# A Nanobody Interface on the Ribonuclease P Protein

The surface covered by the nanobody spanned a helix near the target's N-terminus, several neighbouring strands, and two loop-to-helix junctions bearing basic residues. The target was the protein component of ribonuclease P from Erysipelotrichia. All structures and binding outcomes described here came from computation, and none was measured.

Target sequence: MKKELRVKTNEEFQKIITCGKCKTSHSFVMCYYPTEKERDRIGISVGKKIGNAVIRNKVKRQVRMMVQQSCNFKTGYDYIFIVRTNYLKFDYQKNKNDLSRLYNSVYNR

Starting nanobody: EVQLVESGGGVVQPGGSLRLSCVASRIPYRIEGTAWYRQTPGNQRDWLATITEDDKLNYADSVKGRFTVSRDNAKNTVYLQMNSLRPEDTALYYCRDPFEDYWGQGTLVTVSS

A model of the two together, with the target as the first chain:
Amino acid sequence: MKKELRVKTNEEFQKIITCGKCKTSHSFVMCYYPTEKERDRIGISVGKKIGNAVIRNKVKRQVRMMVQQSCNFKTGYDYIFIVRTNYLKFDYQKNKNDLSRLYNSVYNR
Amino acid sequence: EVQLVESGGGVVQPGGSLRLSCVASRIPYRIEGTAWYRQTPGNQRDWLATITEDDKLNYADSVKGRFTVSRDNAKNTVYLQMNSLRPEDTALYYCRDPFEDYWGQGTLVTVSS
């Protein structure tokens, strides 16, 4: 995922999480907030409960791949995907399907 | 499953103080990051303050200087200290865990003479 398509600062993350709308699935909390930019940006949050730094970096890389495969970046919102602890109970394909369903629930409304 | 539970609400005179508490309904669920909101009837919930899992603090302008968030990890509790309360602070107050999107049922704060 290109850097220009990432939510970058802690302030941007917090604004979307606190002031945006959020939907929850088995493996994710997805928060979204209207964007002023021509293209959507997506951020990924992996909290300390998920595991040590090695585990958190692996999960973040996996979710970046899911986002690349599932998101079109032309919906008018910035998104934060927050990984829930349930993520660890499912394999990659189940989590990817879960992310895709959650993302499409906003895009197709 | 897990719910957050707020407590410490009540009736207080203008200029007074209250301390709200936020705990989890299930042990051993650990509260890491927490946000506080309030709601008046007919309105959406307004964000007030956040403490992140790394203890960084953010406040809405409407409460900055009057409200303070803190955490006691030994008690697995997050607090909202509310000082210099005004009648417009009357609302139902909620805590939220944004990592799981857990909310409490709210605790009522009434500021009146």
């Amino acid at each position: 995922m290109k850097k220009e398509l990432r939510v970058k600062t802690n302030e941007e993350f917090q604004k979307i999480i606190t002031c945006g709308k959020c939907k929850t699935s088995h493996s994710f909390v997805m928060c979204y907030y209207p964007t002023e930019k021509e293209r959507d940006r997506i951020g990924i949050s992996v909290g300390k409960k998920i595991g040590n730094a090695v585990i958190r970096n692996k999960v973040k890389r996996q979710v970046r791949m899911m986002v690349q495969q599932s998101c079109n970046f032309k919906t008018g919102y910035d998104y934060i995907f927050i990984v829930r602890t349930n993520y660890l109970k499912f394999d990659y394909q189940k989590n990817k399907n879960d992310l895709s369903r959650l993302y499409n629930s906003v895009y197709n409304r | 499953e897990v719910q957050l539970v707020e407590s410490g609400g009540g009736v207080v005179q203008p200029g007074g103080s209250l301390r709200l508490s936020c705990v989890a309904s299930r042990i051993p669920y650990r509260i890491e990051g927490t946000a506080w909101y309030r709601q008046t009837p007919g309105n959406q919930r307004d964000w007030l303050a956040t403490i992140t899992e790394d203890d960084k603090l953010n406040y809405a302008d409407s409460v900055k200087g009057r409200f303070t968030v803190s955490r006691d990890n030994a008690k697995n509790t997050v607090y909202l200290q509310m000082n210099s309360l005004r009648p417009e602070d009357t609302a139902l107050y909620y805590c939220r865990d944004p990592f799981e999107d857990y909310w409490g049922q709210g605790t009522l704060v009434t500021v009146s003479s």

Residues were numbered sequentially along each chain, not by an antibody scheme. Each round introduced substitutions into the parent sequence, the best design up to that point, and was compared with it.

At the outset, the binder's CDR1 lay against target Lys49, and its CDR2 against Lys48. Framework residues Tyr37 and Trp47 met target Thr18, while CDR3 reached from Ile17, where binder Arg96 bonded to the backbone, across the strands to Arg84 and Thr85.

## CDR3 and the Lys48–Lys49 patch

In round 1, D97S and F99D lowered predicted affinity sharply. Binder Asp97 had made no persistent contact, but Phe99 had rested on target Gly47 and Ile82. The variant could not be placed reliably, plausibly because a small, charged aspartate suited this nonpolar patch poorly.

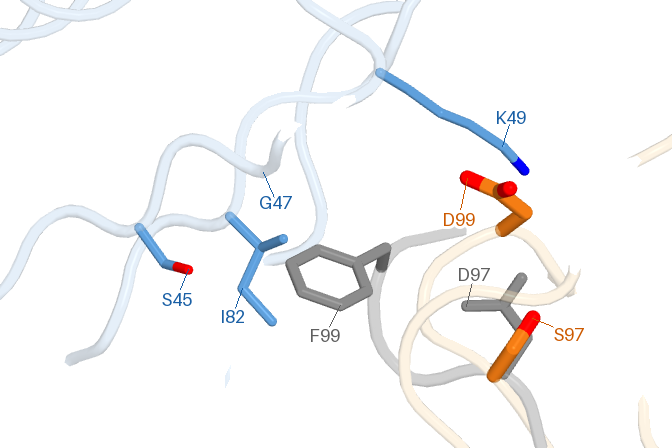
F99D and D97S overlaid on the parent pose near target Gly47 and Ile82, with old side chains gray, new ones orange and target residues blue. Throughout, dashed lines are the polar contacts of just the one model drawn; only those that persist from model to model count as bonds in the text.

Round 2 combined E53R, D97G and D101G, and computed binding fell steeply, with no dependable pose. Binder Glu53 had lain against target Lys48 and hydrogen-bonded to its backbone, while Asp101 had engaged Thr24 and Val29. An arginine beside lysines and a more flexible CDR3 were both possible causes.

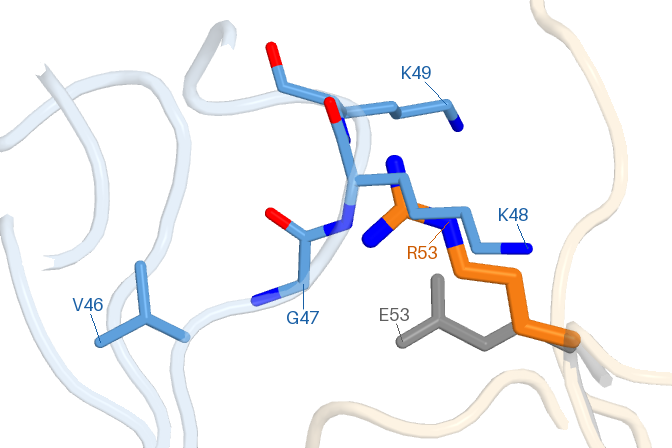
E53R overlaid on the parent pose beside target Lys48 and Lys49.

E32S, D54G and D101N, in round 3, were predicted to weaken binding. The binder adopted a different pose, losing the contact of Glu32 with target Lys49 and the salt bridge from Asp54 to Lys48. Its Asn101 now only grazed target Ser105, Val106 and Asn108. The two removed CDR1 and CDR2 carboxylates may have helped orient the binder on this basic patch.

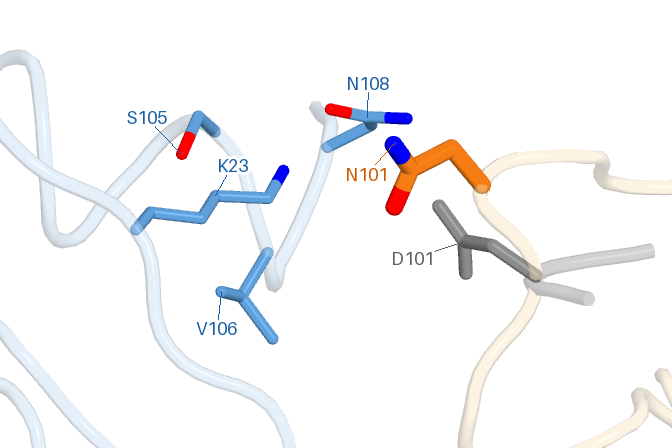
D101N near target Ser105, Val106 and Asn108, with the parent binder overlaid on the variant's pose.

With Y29F and E100D in round 4, predicted affinity was much lower, and no reliable complex emerged. Binder Tyr29 had leaned on target Lys49. Glu100 had formed a salt bridge with Arg84 and hydrogen bonds to the side chain and backbone of Thr85. Aspartate kept the charge but may have been too short for these partners, although the lost tyrosine hydroxyl could also have mattered.

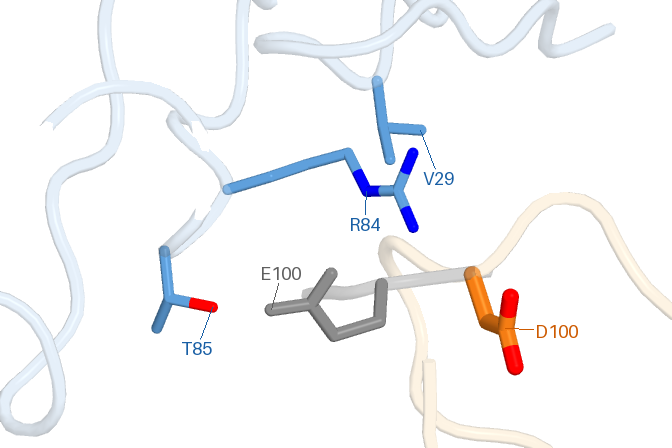
E100D overlaid on the parent pose near target Arg84 and Thr85.

Round 5 tested R30E alone, which was predicted to weaken binding greatly. Binder Arg30 had hydrogen-bonded to target Lys49 through its backbone, which glutamate could in principle also do, yet the variant had no convincing pose. The contacts did not explain this result, and the starting design remained the parent sequence.

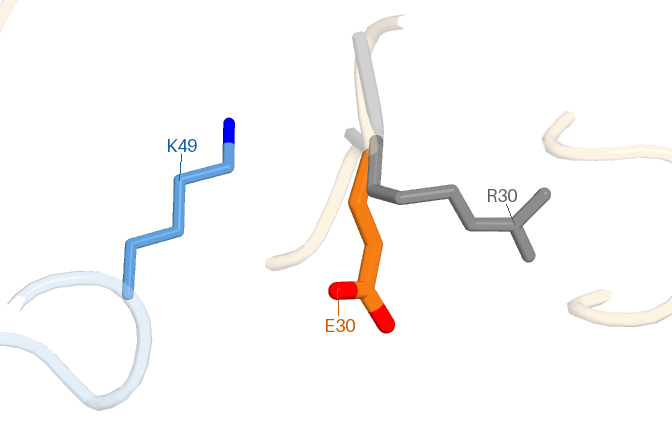
R30E overlaid on the parent pose beside target Lys49.

## The Gln14 helix and CDR1

N58Y, in round 6, raised predicted affinity. In the binder's CDR2, Asn58 had only brushed target Gln14, whereas Tyr58 lay firmly against it. The broad ring probably covered more of this helical side chain, and the variant became the parent sequence.

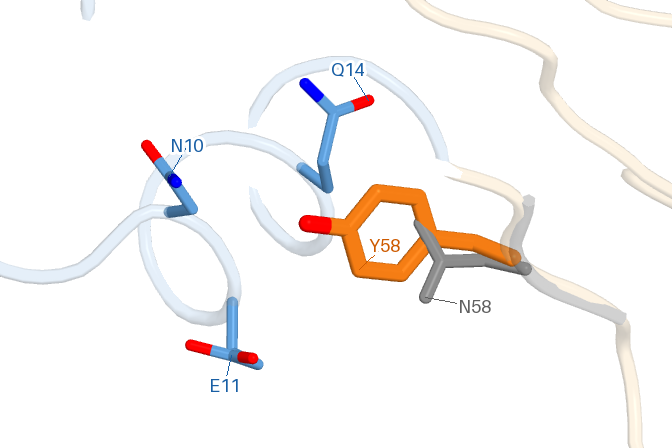
N58Y beside target Asn10, Glu11 and Gln14.

Round 7 paired G33E with T34V, and computed binding went down markedly. Neither CDR1 position had held a stable contact with the target, and the variant gave no trustworthy pose. Any effect was probably indirect, perhaps through the shape of the loop.

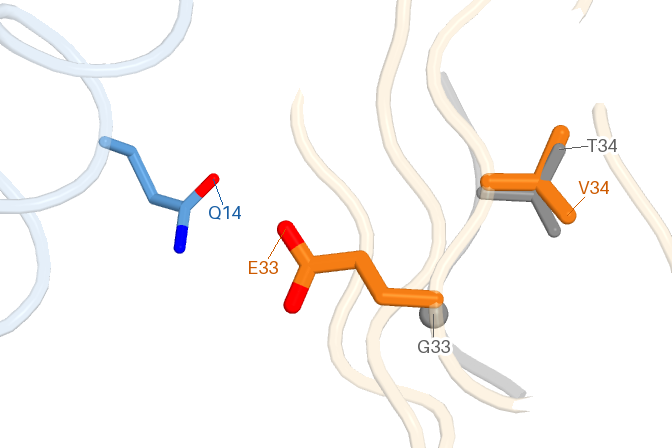
G33E and T34V overlaid on the parent pose near target Gln14.

For R30V in round 8, predicted affinity was far lower. The model no longer settled on a pose, although the parent's bond to target Lys49 had needed only the binder's backbone. As both an acidic and a small nonpolar replacement had this effect, arginine may have supported the conformation of CDR1.

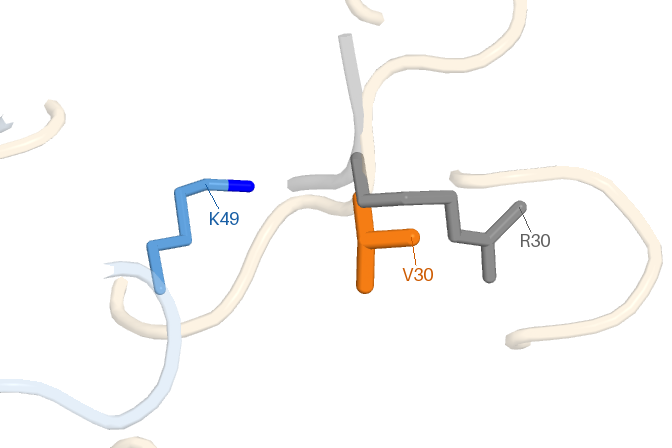
R30V overlaid on the parent pose beside target Lys49.

Round 9 introduced E32S, G33E and F99Y, which together were predicted to strengthen binding. Binder Glu33 formed a new hydrogen bond to target Gln14, Tyr99 kept the aromatic contact with Gly47 and Ile82, and Asp101 settled more closely on Thr24. Ser32 and Tyr29, however, were left only skimming Lys49. No one substitution could be credited, but G33E was evidently acceptable here, pointing to T34V or the combination in round 7. All three were carried forward.

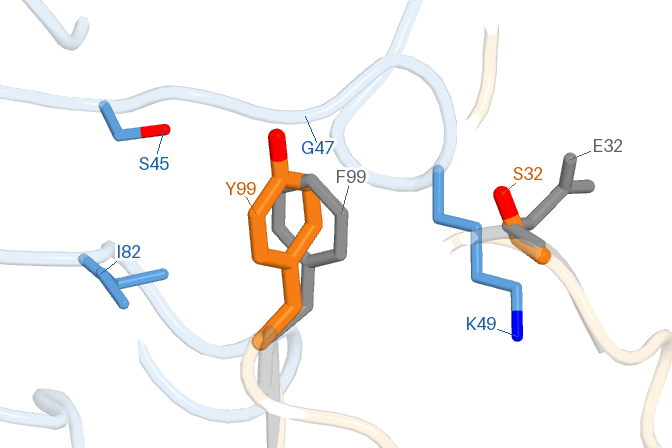
F99Y and E32S near target Ser45, Gly47, Lys49 and Ile82.

R30D, in round 10, sent computed binding sharply down. No credible pose remained to preserve the backbone bond from binder position 30 to target Lys49. As with glutamate, simply placing an acid near a lysine did not replace whatever arginine had supplied.

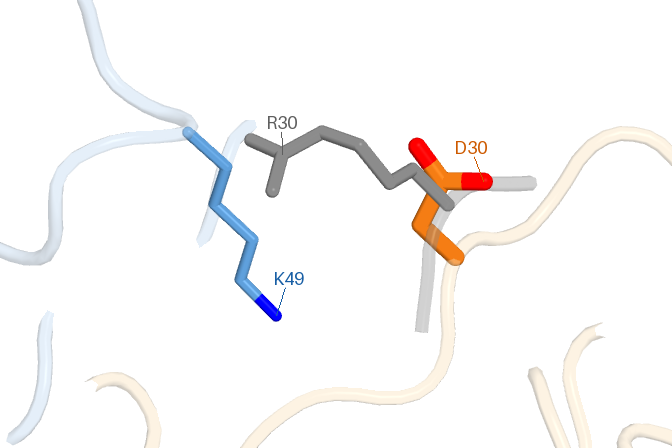
R30D beside target Lys49.

In round 11, Y102E was predicted to weaken binding severely and left the pose unresolved. Binder Tyr102 had made only glancing contact with target Arg84, too little to account for the loss. Its ring may instead have supported the base of CDR3.

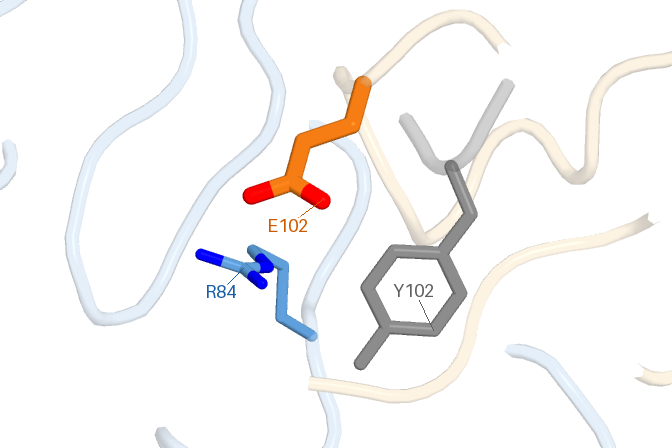
Y102E overlaid on the parent pose near target Arg84.

With Y29W and T50Y in round 12, predicted affinity was higher. Binder Trp29 restored close contact with target Lys49, and Tyr50 covered Gln14 and Thr18, which threonine had scarcely reached. Binder Trp47 extended its contacts to Gln14 and Cys19, and Tyr99 closed onto Ser45, although Glu33 lost its hydrogen bond to Gln14. The larger rings appeared to fill out the interface, and both entered the parent sequence with their separate contributions unknown.

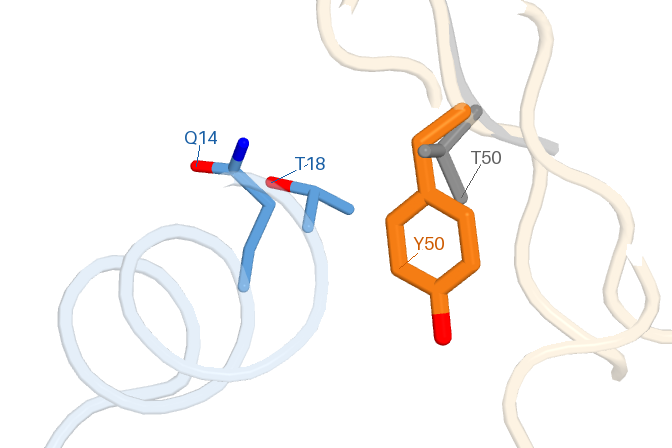
T50Y beside target Gln14 and Thr18.

## The strand surface and the CDR2 contacts

D101N, tested alone in round 13, left predicted affinity essentially unchanged. Like aspartate, binder Asn101 hydrogen-bonded to target Thr24 and lay against Val29, suggesting that a short polar group sufficed without the charge. The parent sequence kept Asp101. Since E32S had also been accommodated, D54G became the likeliest cause of the loss in round 3, though the backgrounds differed.

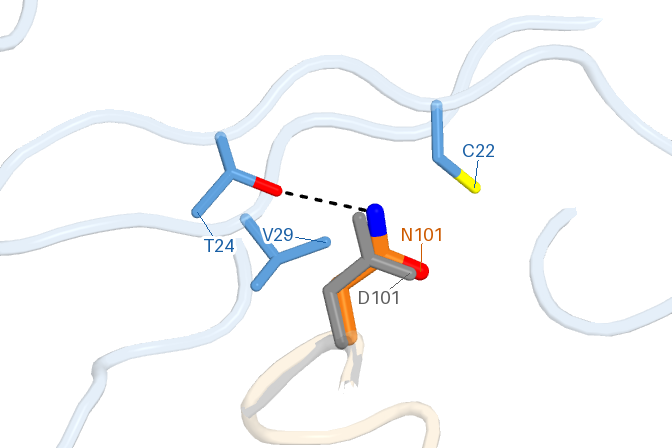
D101N near target Cys22, Thr24 and Val29.

Round 14 brought R30Y and Y58R, and computed binding dropped a long way. Binder Tyr30 preserved the backbone bond and side-chain contact with target Lys49, and Arg58 stayed on Gln14, even adding a hydrogen bond. Binder Trp47, however, lost its hold on Gln14 and Cys19. The new bond may not have compensated for looser contact along the helix, but the removal of Arg30 could equally have been responsible.

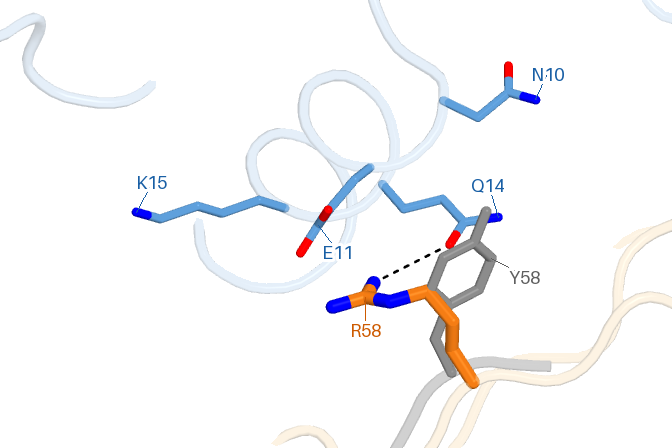
Y58R near target Glu11, Gln14 and Lys15.

E53Y and D97S were predicted to weaken binding substantially in round 15, where the variant lacked a well-defined pose. Binder Glu53 had bonded to the backbone of target Lys48, while Asp97 had only just reached Lys49. Both substitutions removed negative charge facing these lysines, and Asp97 may also have helped shape CDR3.

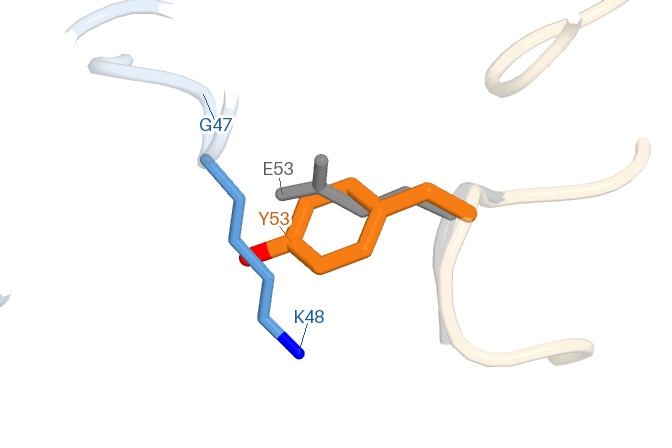
E53Y overlaid on the parent pose beside target Gly47 and Lys48.

In round 16, E100L and D101Q gave a much lower predicted affinity. Leucine could not reproduce the salt bridge and hydrogen bonds of binder Glu100, and it disengaged from target Arg84 and Thr85. Gln101 still lay on Thr24, but without the hydrogen bond or the Val29 contact. Binder Tyr99 left Ser45 and bonded to the Gly47 backbone, while Ser32 bonded to Lys49. These new bonds apparently could not offset the loss of the polar network in CDR3.

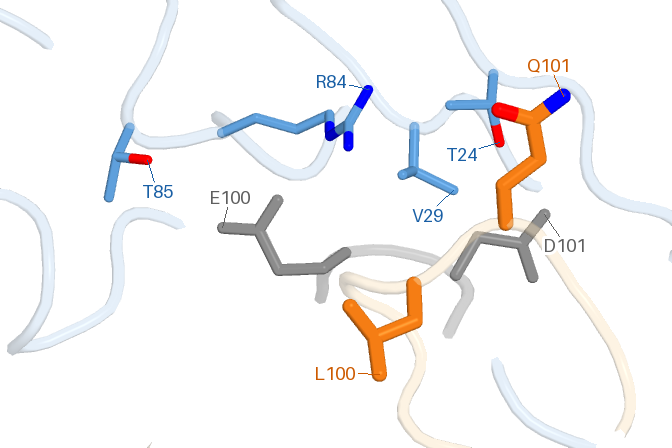
E100L and D101Q near target Thr24, Val29, Arg84 and Thr85.

Round 17 combined R30E with P98Y, and computed binding went down heavily, with no secure placement. Binder Pro98 had sat against target Ile17 and probably stiffened CDR3. Because R30E alone had already disrupted the modelled complex, this round revealed little about tyrosine at position 98.

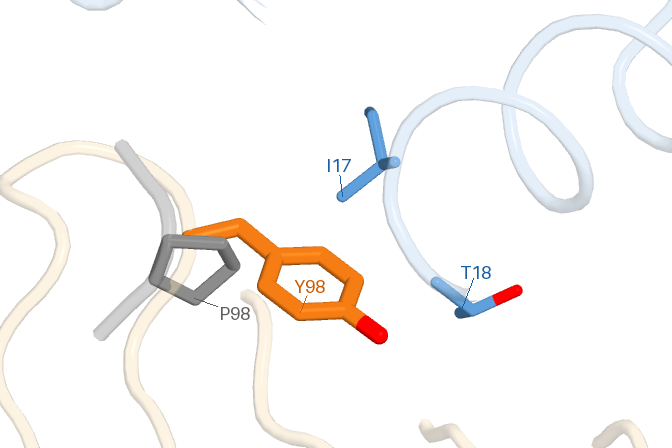
P98Y beside target Ile17 and Thr18.

Under E53Y and Y58I in round 18, predicted affinity was again far lower. Binder Tyr53 lay on target Lys48 without the backbone hydrogen bond, and neighbouring Asp54 lost its salt bridge. Ile58 still met Gln14, but binder Trp47 withdrew from Gln14 and Cys19, as in round 14. Nonpolar contact thus seemed an inadequate substitute for the acidic grip on Lys48, and Tyr58 may have helped seat Trp47.

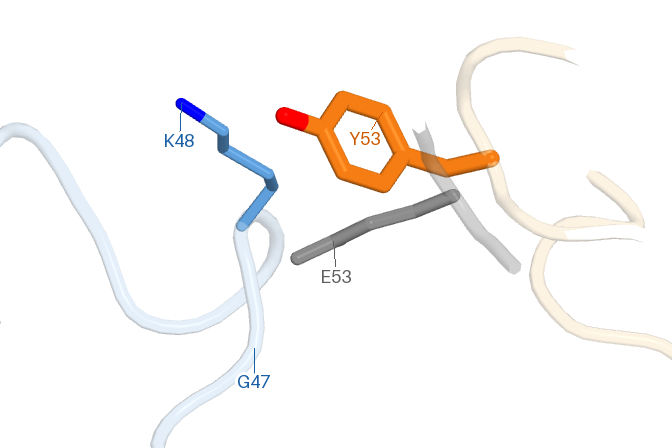
E53Y beside target Gly47 and Lys48.

Y58S and Y99V, in round 19, were predicted to weaken binding considerably. Binder Ser58 hydrogen-bonded to target Gln14 but no longer covered it. Val99 retained Ile82 while giving up Gly47 and Ser45, to which Tyr99 had also been hydrogen-bonded. Binder Glu100 gained a backbone bond to Arg84, and Asp101 slipped off Val29. The small side chains probably left too much surface uncovered.

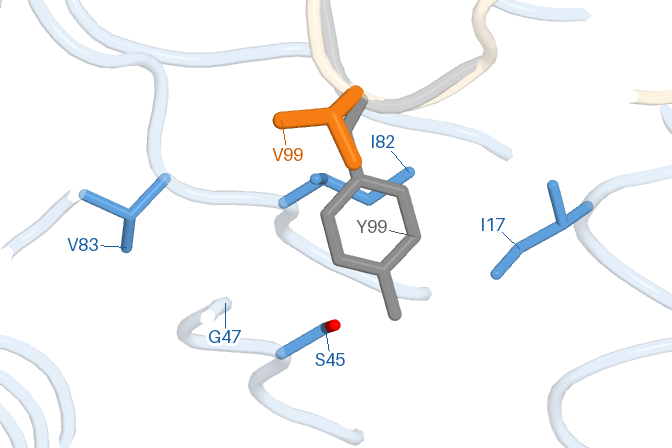
Y99V near target Ser45, Gly47 and Ile82.

## The complete interface

The best design overall was the one from round 12, carrying Y29W, E32S, G33E, T50Y, N58Y and F99Y. Its predicted affinity was far higher than that of the starting nanobody, and its interface was modelled with confidence.

Final nanobody: EVQLVESGGGVVQPGGSLRLSCVASRIPWRISETAWYRQTPGNQRDWLAYITEDDKLYYADSVKGRFTVSRDNAKNTVYLQMNSLRPEDTALYYCRDPYEDYWGQGTLVTVSS

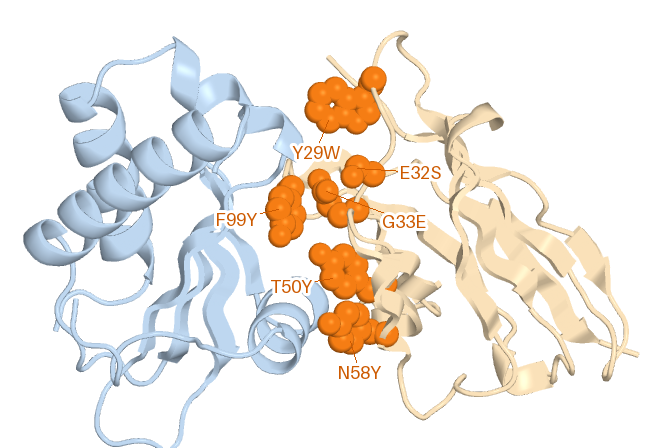
The final complex, with the target pale blue, the binder pale orange and side chains that differ from the start as orange spheres.

The predictions favored broad aromatic coverage combined with well-placed acidic groups. On the target's Gln14–Cys19 helix, they favored binder Trp47, Tyr50 and Tyr58, with Tyr58 the only gain demonstrated in isolation. Binder Tyr37 and Arg96 supplied hydrogen bonds to the backbone of this helix, and Pro98 rested on Ile17. Aromatic rings also suited binder position 99, over target Ser45, Gly47 and Ile82, and position 29, against Lys49.

The basic patches were best matched by binder Glu53 and Asp54 at target Lys48, and by the long acidic side chain of Glu100 at Arg84 and Thr85. At binder position 101, a short hydrogen-bonding residue, either aspartate or asparagine, served target Thr24.

The predictions argued against replacing binder Arg30 or making Tyr102 acidic, even though their contacts looked modest. Mostly on the evidence of combined substitutions, they also disfavored removing the acids at binder positions 53, 54 and 97, shortening or neutralizing Glu100, and giving up the rings at 58 and 99, even in exchange for a new hydrogen bond.